# Fitting a nanobody to a bacterial transposase domain

How does a binder cover greasy side chains when charged ones, which are costly to strip of water, lie right beside them? That was the problem posed by this site on a bacterial transposase IS200-like domain-containing protein. Every structure and effect we will consider came from computer prediction rather than measurement.

Our target: MSAHSKLSTAWHHAPLHRLAEQGIYMVTAGTYQKTHFFRDPARLELLQRHLLDYAADFGWGLQVWAVFSNHYHFVAQSPADPKNLSKFLGKLHMKTAQAVNGLDGVGGRKVWHQFWDSHITFENSYWPRLRYVQENPVRHGLVKVATEYAWCSARWFERTAESSVRRKMESYKFDQLEVYDDF

Our starting nanobody: EVQLLESGGGEVQPGGSLRLSCAASGFTLGSSIMSWYRQAPGKQREWVSTIYYKGKTYYAESVKGRFTISRDNAKNTLYLQMSSLRAEDTAVYYCAKFEAYTPSDNPYETPVYWGQGTLVTVKP

Co-folded model of the target and the binder:
């Protein structure tokens, strides 16, 4: 068995009544006025690197993610105290805004608009959202297959997930989800 | 094996035009994210332009309106059409393919395949 039990175990081992706040969350954030501040590969790499670093620092176990020029999505297992989500995202947004504003030679420019989070509490919500995040680069027309997109988890998931986990995710439809996704 | 070979550089007068080519092998260029970069003498390599699978394009502000990125999927070739060239466009130009994220001993580096470059010189 590989590390894929982490995805399945995290979802199946978080009973609603005992851990109402702790569990799996989907997070989406968009830039101010949908502006493509992260429009080149170096800025996309910067955004992904900061996301991975700060998620680890704040105890959020990323399961899938994708970052884009004007927004990002992830699904993650929360730490014991999920209220630190706003501190995590606040630092992420502050540091990435400072970086991209520095690259553009401006000060005081608003970069991020807001984020949305949802607590995922059952399997029929979980698997479609994992698939949605991983297929999002294809949905945006950026790549033909998700594993060719550099700034997401898809290649990692393909190489580390057991075939049973991959088949289970693929058995769920995801095209009817209403998620903020304005690219 | 991924290989990228740039060509089409040369000397040109200010206001002139050139078209650069990047022949790709070992992968399907039209399914990938492809970019042009450039490096002027004594400066860091800087991003010029990117084209995505469905044809969406982005440009550095310094070249927007003067350069056009395009591709020919049947020839597996990326292009950069440069017009209204200026002295500050003098640089070695590279095409680049970014590899998908994979955990490694250095998990924060995204592998990049570079071509060998082609020199563009805009005369004073």
């Amino acid at each position: 068995m590989s590390a894929h039990s982490k995805l399945s175990t995290a979802w199946h081992h978080a009973p609603l009544h005992r851990l109402a706040e702790q569990g799996i969350y989907m997070v989406t954030a968009g830039t101010y006025q949908k502006t493509h501040f992260f429009r080149d590969p170096a800025r996309l790499e910067l955004l992904q690197r900061h996301l991975l670093d700060y998620a680890a620092d704040f105890g959020w176990g990323l399961q899938v993610w994708a970052v884009f020029s004007n927004h990002y999505h992830f699904v993650a297992q929360s730490p014991a105290d999920p209220k630190n989500l706003s501190k995590f995202l606040g630092k992420l947004h502050m540091k990435t805004a400072q970086a991209v504003n520095g690259l553009d030679g401006v000060g005081g420019r608003k970069v991020w608009h807001q984020f949305w989070d949802s607590h995922i509490t059952f399997e029929n919500s979980y698997w479609p959202r994992l698939r949605y995040v991983q297929e999002n680069p294809v949905r945006h027309g950026l790549v033909k297959v998700a594993t060719e997109y550099a700034w997401c988890s898809a290649r990692w998931f393909e190489r580390t997930a057991e075939s049973s986990v991959r088949r289970k995710m693929e058995s769920y439809k995801f095209d009817q989800l209403e998620v903020y996704d304005d690219f | 094996e991924v290989q990228l070979l740039e060509s089409g550089g040369g000397e040109v007068q200010p206001g002139g035009s050139l078209r650069l080519s990047c022949a790709a092998s070992g992968f399907t260029l039209g399914s990938s994210i492809m970019s042009w970069y450039r490096q002027a003498p004594g400066k860091q390599r800087e991003w010029v332009s990117t084209i995505y699978y469905k044809g969406k394009t982005y440009y550095a502000e310094s070249v927007k309106g003067r350069f056009t990125i395009s591709r020919d999927n049947a020839k597996n070739t990326l292009y950069l059409q440069m017009s209204s060239l200026r002295a500050e466009d003098t640089a070695v130009y590279y095409c680049a393919k970014f590899e998908a994220y994979t955990p490694s001993d250095n998990p924060y580096e995204t592998p990049v395949y570079w071509g060998q470059g082609t020199l563009v010189t805009v005369k004073p």

Numbering ran sequentially along each chain, without an antibody scheme.

## Design 1: Y52D and Y58K

We began in the binder's CDR2 loop, where Y52D and Y58K replaced two rings with charges. Tyr52 had rested on target Leu142, while Tyr58 had touched target Arg39 and hydrogen-bonded to His36. With both substitutions, the binder was predicted to bind far less tightly. No reliable pose emerged, and neither change could be blamed alone.

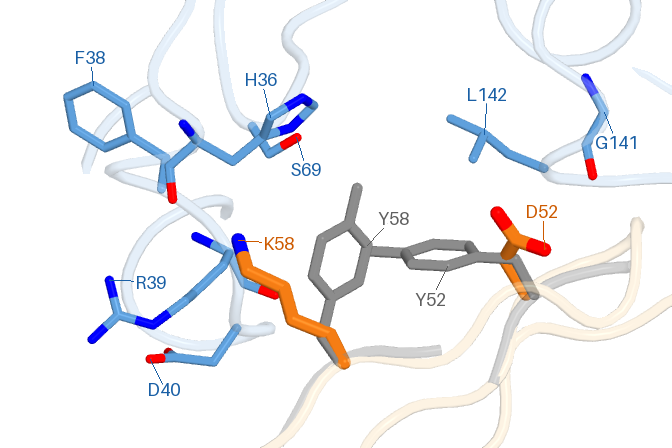
Y52D and Y58K are overlaid on the earlier pose near target His36, Arg39 and Leu142, with old side chains gray, new ones orange and target residues blue. Here and below, any dashes link polar atoms that lie close in one sampled model; the text goes by what most predictions agree on, which may be fewer bonds.

## Design 2: I33V

I33V shortened a CDR1 side chain that lay against target Val143, Tyr149 and Trp151. The modelled binder gripped better and became the running best. Valine kept only Trp151, but binder Ser31 and Ser32 gained hydrogen bonds to target Lys144 and Glu148, respectively. Less bulk probably let the loop settle closer.

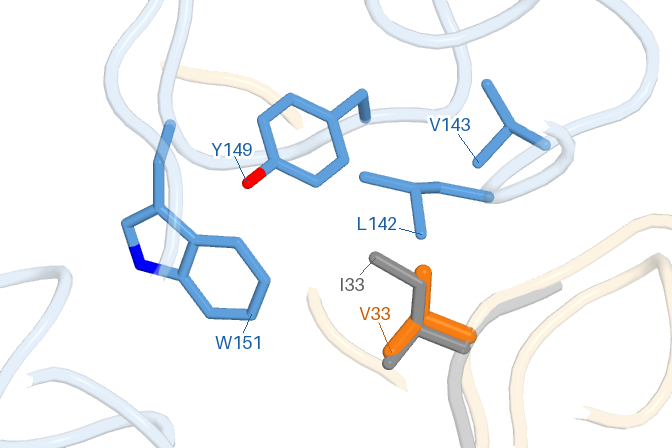
I33V is shown with target Val143, Tyr149 and Trp151.

## Design 3: Y101W

Y101W enlarged a CDR3 residue that touched target Leu52 and Trp65 and shared a backbone hydrogen bond with Ala150. Compared with the running best, it produced equivalent predicted binding and was left behind. Tryptophan contacted target Arg49 and Leu52, perhaps an even trade.

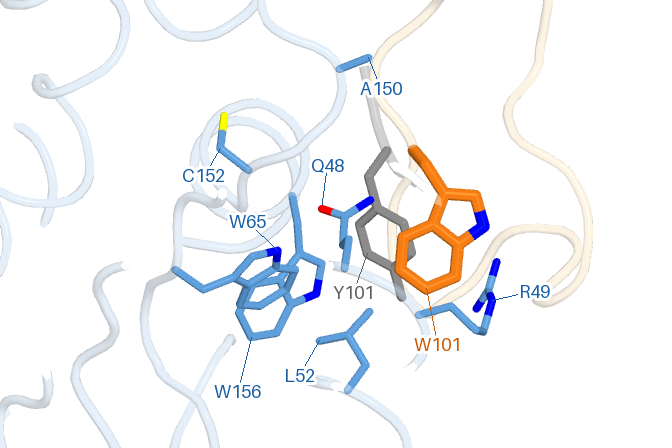
Y101W appears among target Arg49, Leu52, Trp65 and Ala150.

## Design 4: Y52R

Y52R put a positive charge where the binder's tyrosine met target Leu142. With it, the binder was expected to bind far less tightly, so tyrosine stayed. The complex could not be placed with confidence, but a charge plausibly suited this hydrophobic neighbor poorly.

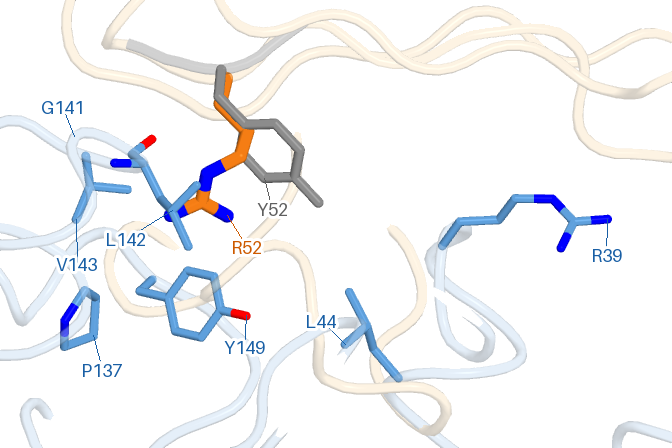
Y52R is laid onto the earlier pose beside target Leu44, Leu142 and Tyr149.

## Design 5: K56Y

K56Y replaced a CDR2 lysine that leaned on target Phe183. The predicted grip was about the same, and lysine remained. The ring reached target Gly141 and Leu142 as well as Phe183, so broader contact brought no evident benefit.

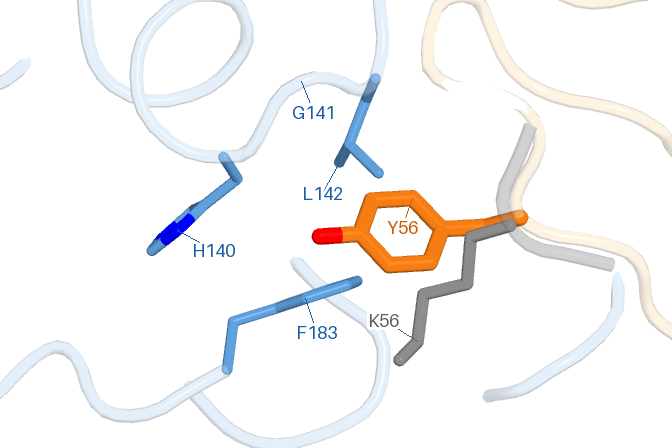
K56Y is shown near target Gly141, Leu142 and Phe183.

## Design 6: S31D

S31D made an acid of the CDR1 serine that touched target Lys144 and hydrogen-bonded to its backbone. It produced computed binding equivalent to the running best and was not kept. Both contacts survived, but no salt bridge appeared, perhaps because water screened the charges.

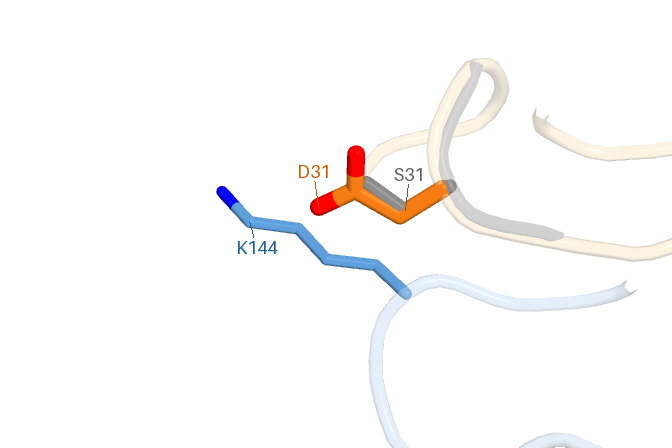
S31D is shown beside target Lys144.

## Design 7: K54S and F98Y

K54S altered a CDR2 residue bonded backbone to backbone with target Gly141, and F98Y added a hydroxyl to the CDR3 ring on target Pro41 and Trp151. In the prediction, this binder appeared to bind less tightly, and both were dropped. Those contacts persisted, and serine added a hydrogen bond to Gly141. However, binder Tyr53 and Tyr108 lost packing against target Leu142 and Arg49, respectively, which may explain the pair's cost.

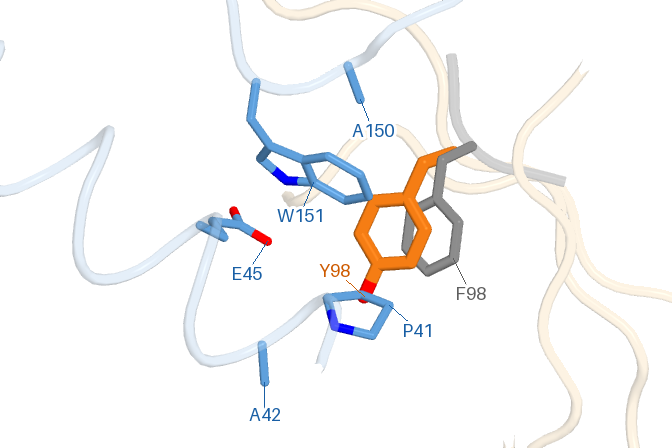
F98Y appears with target Pro41, Glu45 and Trp151.

## Design 8: V33T and P107Y

V33T made the binder's contact with target Trp151 more polar, while P107Y replaced a CDR3 proline that grazed target Leu52. The predicted grip was far worse, and neither was retained. Without a trustworthy pose, we could not separate added polarity from added bulk.

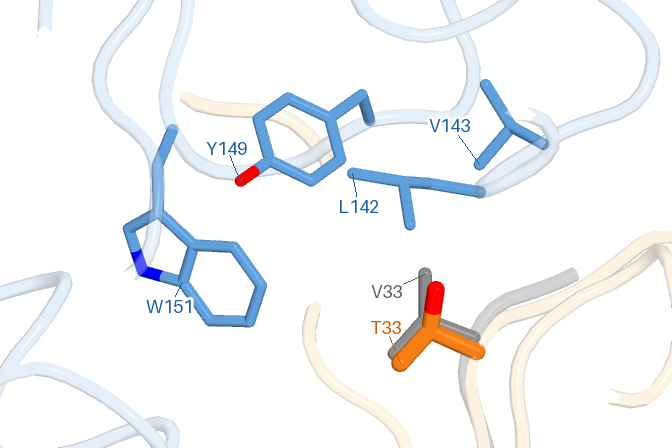
V33T is drawn with target Val143, Tyr149 and Trp151.

## Design 9: Y58R

Y58R removed the CDR2 ring lying against target Arg39. Against the running best, it produced looser predicted binding and was set aside. Arginine hydrogen-bonded to target His36 but gave up Arg39, possibly because the like charges repelled.

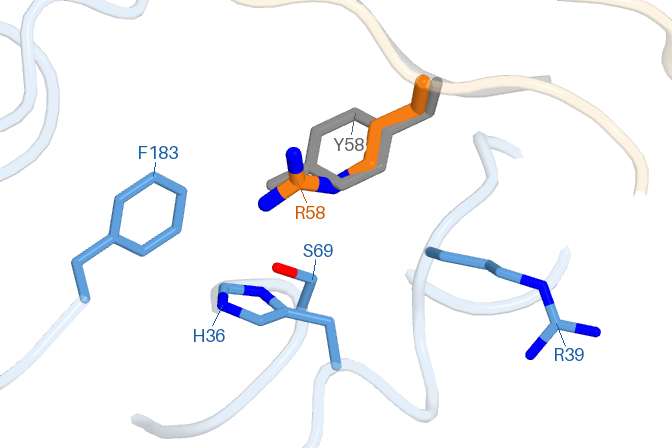
Y58R is shown near target His36, Arg39 and Ser69.

## Design 10: Y101A and T110I

In CDR3, Y101A removed the ring on target Leu52 and Trp65, and T110I replaced a threonine touching target Glu45. With both, the binder was predicted to bind more tightly, giving us a new running best.

Ala101 made no lasting contact, while Ile110 stayed on Glu45. Binder Pro107 now met target Trp65 and Trp156, and binder Tyr108 reached Leu52, although binder Glu99 lost its salt bridge to target Arg155. The loop seemed to have repacked into the vacated space, but neither substitution was tested alone.

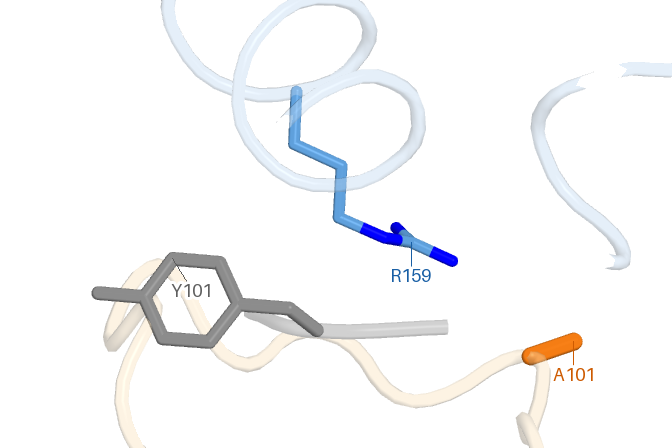
Y101A is shown with target Arg159, the old binder laid onto the new pose.

## Design 11: P107Y

P107Y came alone this time, with the binder's proline now nestled against target Leu52, Trp65 and Trp156. The modelled binder gripped far worse, so proline stayed. Tyrosine merely brushed target Arg49, and neighboring binder Tyr108 lost its hydrogen bonds to target Arg49 and Asp53. Proline's compact, rigid ring had probably both filled the patch and positioned its neighbor.

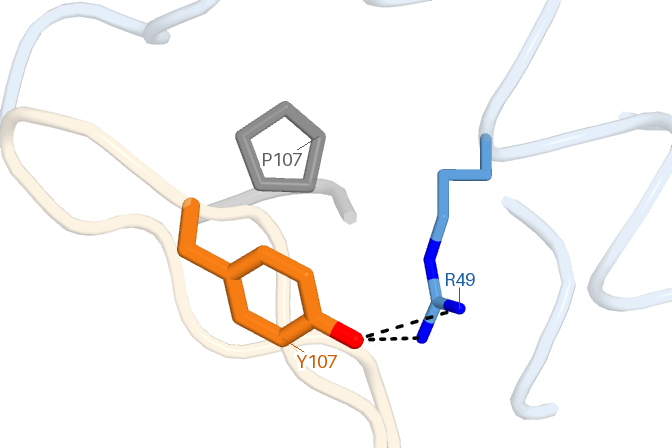
P107Y appears near target Arg49, with the old binder overlaid on the new pose.

## Design 12: Y52V

Y52V shrank the CDR2 side chain on target Leu142. It produced predicted binding equivalent to the running best, which stood. Valine still touched Leu142. Taken with the charged variants, this suggested that hydrophobic contact mattered here more than an aromatic ring.

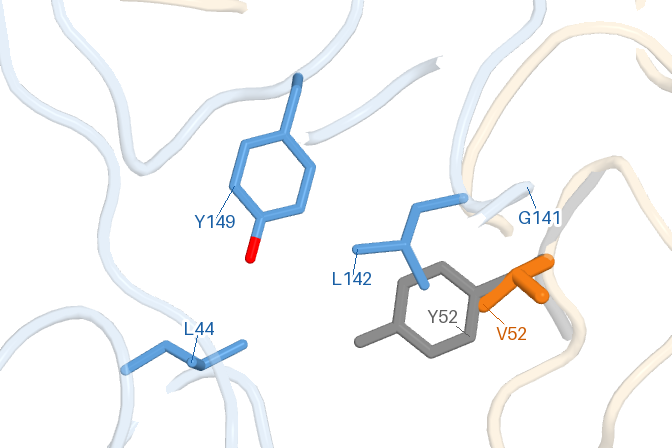
Y52V is drawn among target Leu44, Leu142 and Tyr149.

## Design 13: E99W and P107L

In CDR3, E99W removed a negative charge near target Glu148, while P107L replaced the proline on target Leu52, Trp65 and Trp156. The binder was computed to bind far less tightly, and both were discarded. Each new side chain only skimmed the target. Losing proline's fit was a plausible cause, though the tryptophan could have contributed.

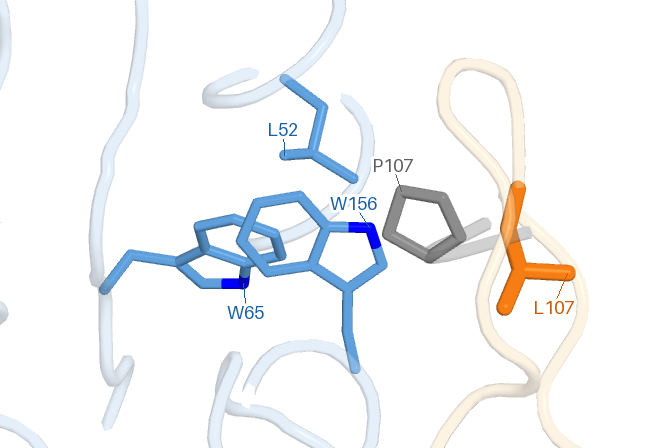
P107L is shown with target Leu52, Trp65 and Trp156.

## Design 14: I110H

I110H put a polar ring where the binder's isoleucine met target Glu45. The expected grip was worse, so isoleucine remained. Histidine kept that contact and hydrogen-bonded to target Gln48 and the Ala150 backbone, but binder Pro107 lost target Trp156. The new bonds may not have repaid the disturbed packing and the cost of shedding water.

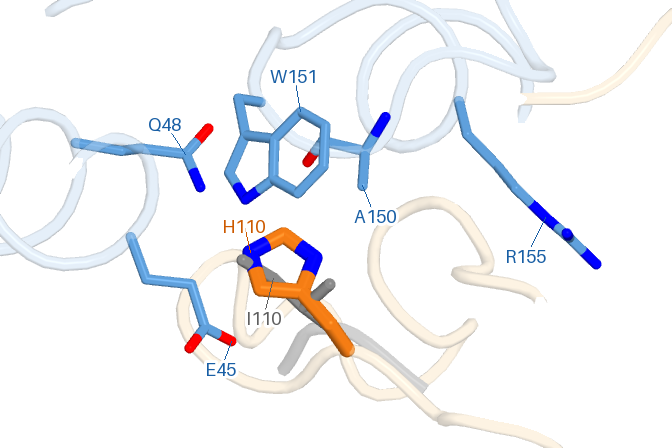
I110H appears beside target Glu45, Gln48 and Ala150.

## Design 15: D105F

D105F replaced a CDR3 aspartate resting on target Thr160. Compared with the running best, it produced looser modelled binding and was dropped. Phenylalanine lay against target Arg155 instead, and the contacts offered no clear explanation.

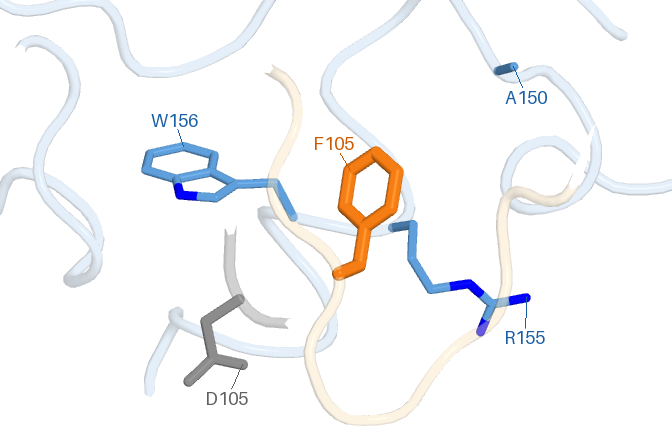
D105F is shown near target Arg155 and Trp156, the old binder laid onto the new pose.

## Design 16: K56I

K56I exchanged the CDR2 lysine on target Phe183 for a branched hydrocarbon. The binder was predicted to bind more tightly and became the running best. Isoleucine itself made only glancing contacts, but binder Tyr58 gained hydrogen bonds to target His36 and Ser69, and binder Pro107 reached target Leu7. Since tyrosine had also removed the charge without helping, isoleucine's branching may have steadied the neighboring backbone.

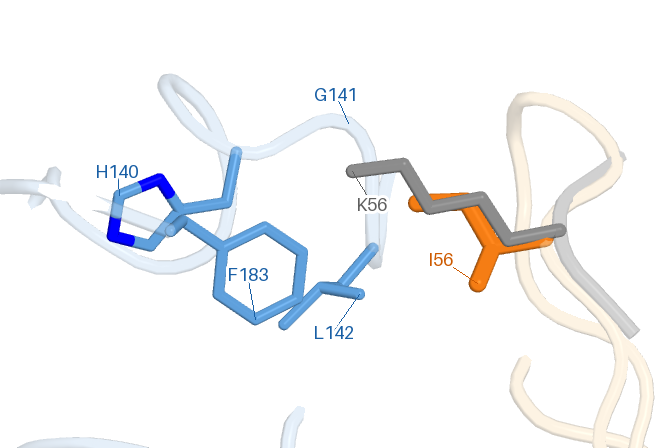
K56I is drawn with target His140, Gly141, Leu142 and Phe183.

## Design 17: P107S

P107S put a small polar residue where the binder's proline touched target Leu7, Leu52, Trp65 and Trp156. The predicted grip was worse, and proline was retained. Serine only grazed target Arg49, while binder Tyr108 lost its packing there and its hydrogen bond to target Asp53. Small size alone was apparently insufficient.

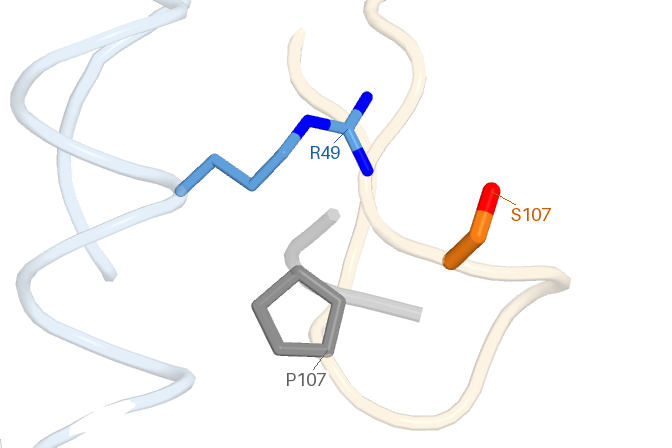
P107S appears near target Arg49, with the old binder placed on the new pose.

## What this target wanted

The best design carried I33V, K56I, Y101A and T110I, and was predicted to bind far better than the start.

Its sequence: EVQLLESGGGEVQPGGSLRLSCAASGFTLGSSVMSWYRQAPGKQREWVSTIYYKGITYYAESVKGRFTISRDNAKNTLYLQMSSLRAEDTAVYYCAKFEAATPSDNPYEIPVYWGQGTLVTVKP

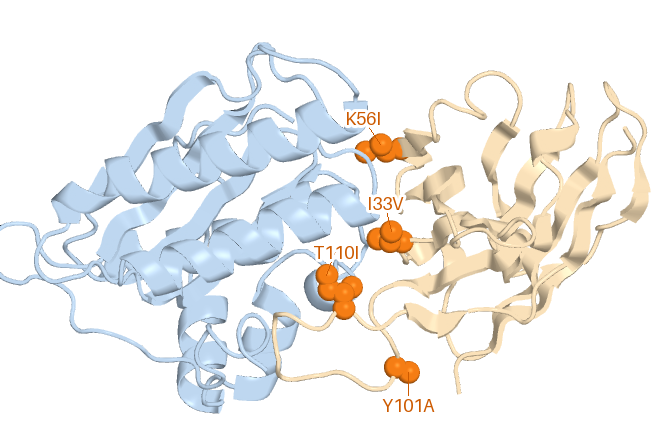
The final complex shows the target in pale blue and the binder in pale orange, with side chains that differ from the start as orange spheres.

So what did the predictions favor? In CDR3, they favored a compact, rigid Pro107 on the target's leucines and tryptophans, with Tyr108 hydrogen-bonding to target Arg49 and Asp53. That arrangement came with a small Ala101 and a hydrophobic Ile110. Binder Val33, Phe98 and Ile110 gathered around target Trp151, while binder Ser32 and Lys97 supplied polar partners for target Glu148.

In CDR2, they favored tyrosine or valine at 52, isoleucine at 56 and tyrosine at 58, with the backbone at 53 and 54 bonded to target Leu142 and Gly141. They argued against charge at binder position 52, positive charge at 58, phenylalanine at 105, histidine at 110 and every replacement tried for Pro107. Above all, they seemed to favor side chains that let their neighbors fit, even when those side chains touched less of the target themselves.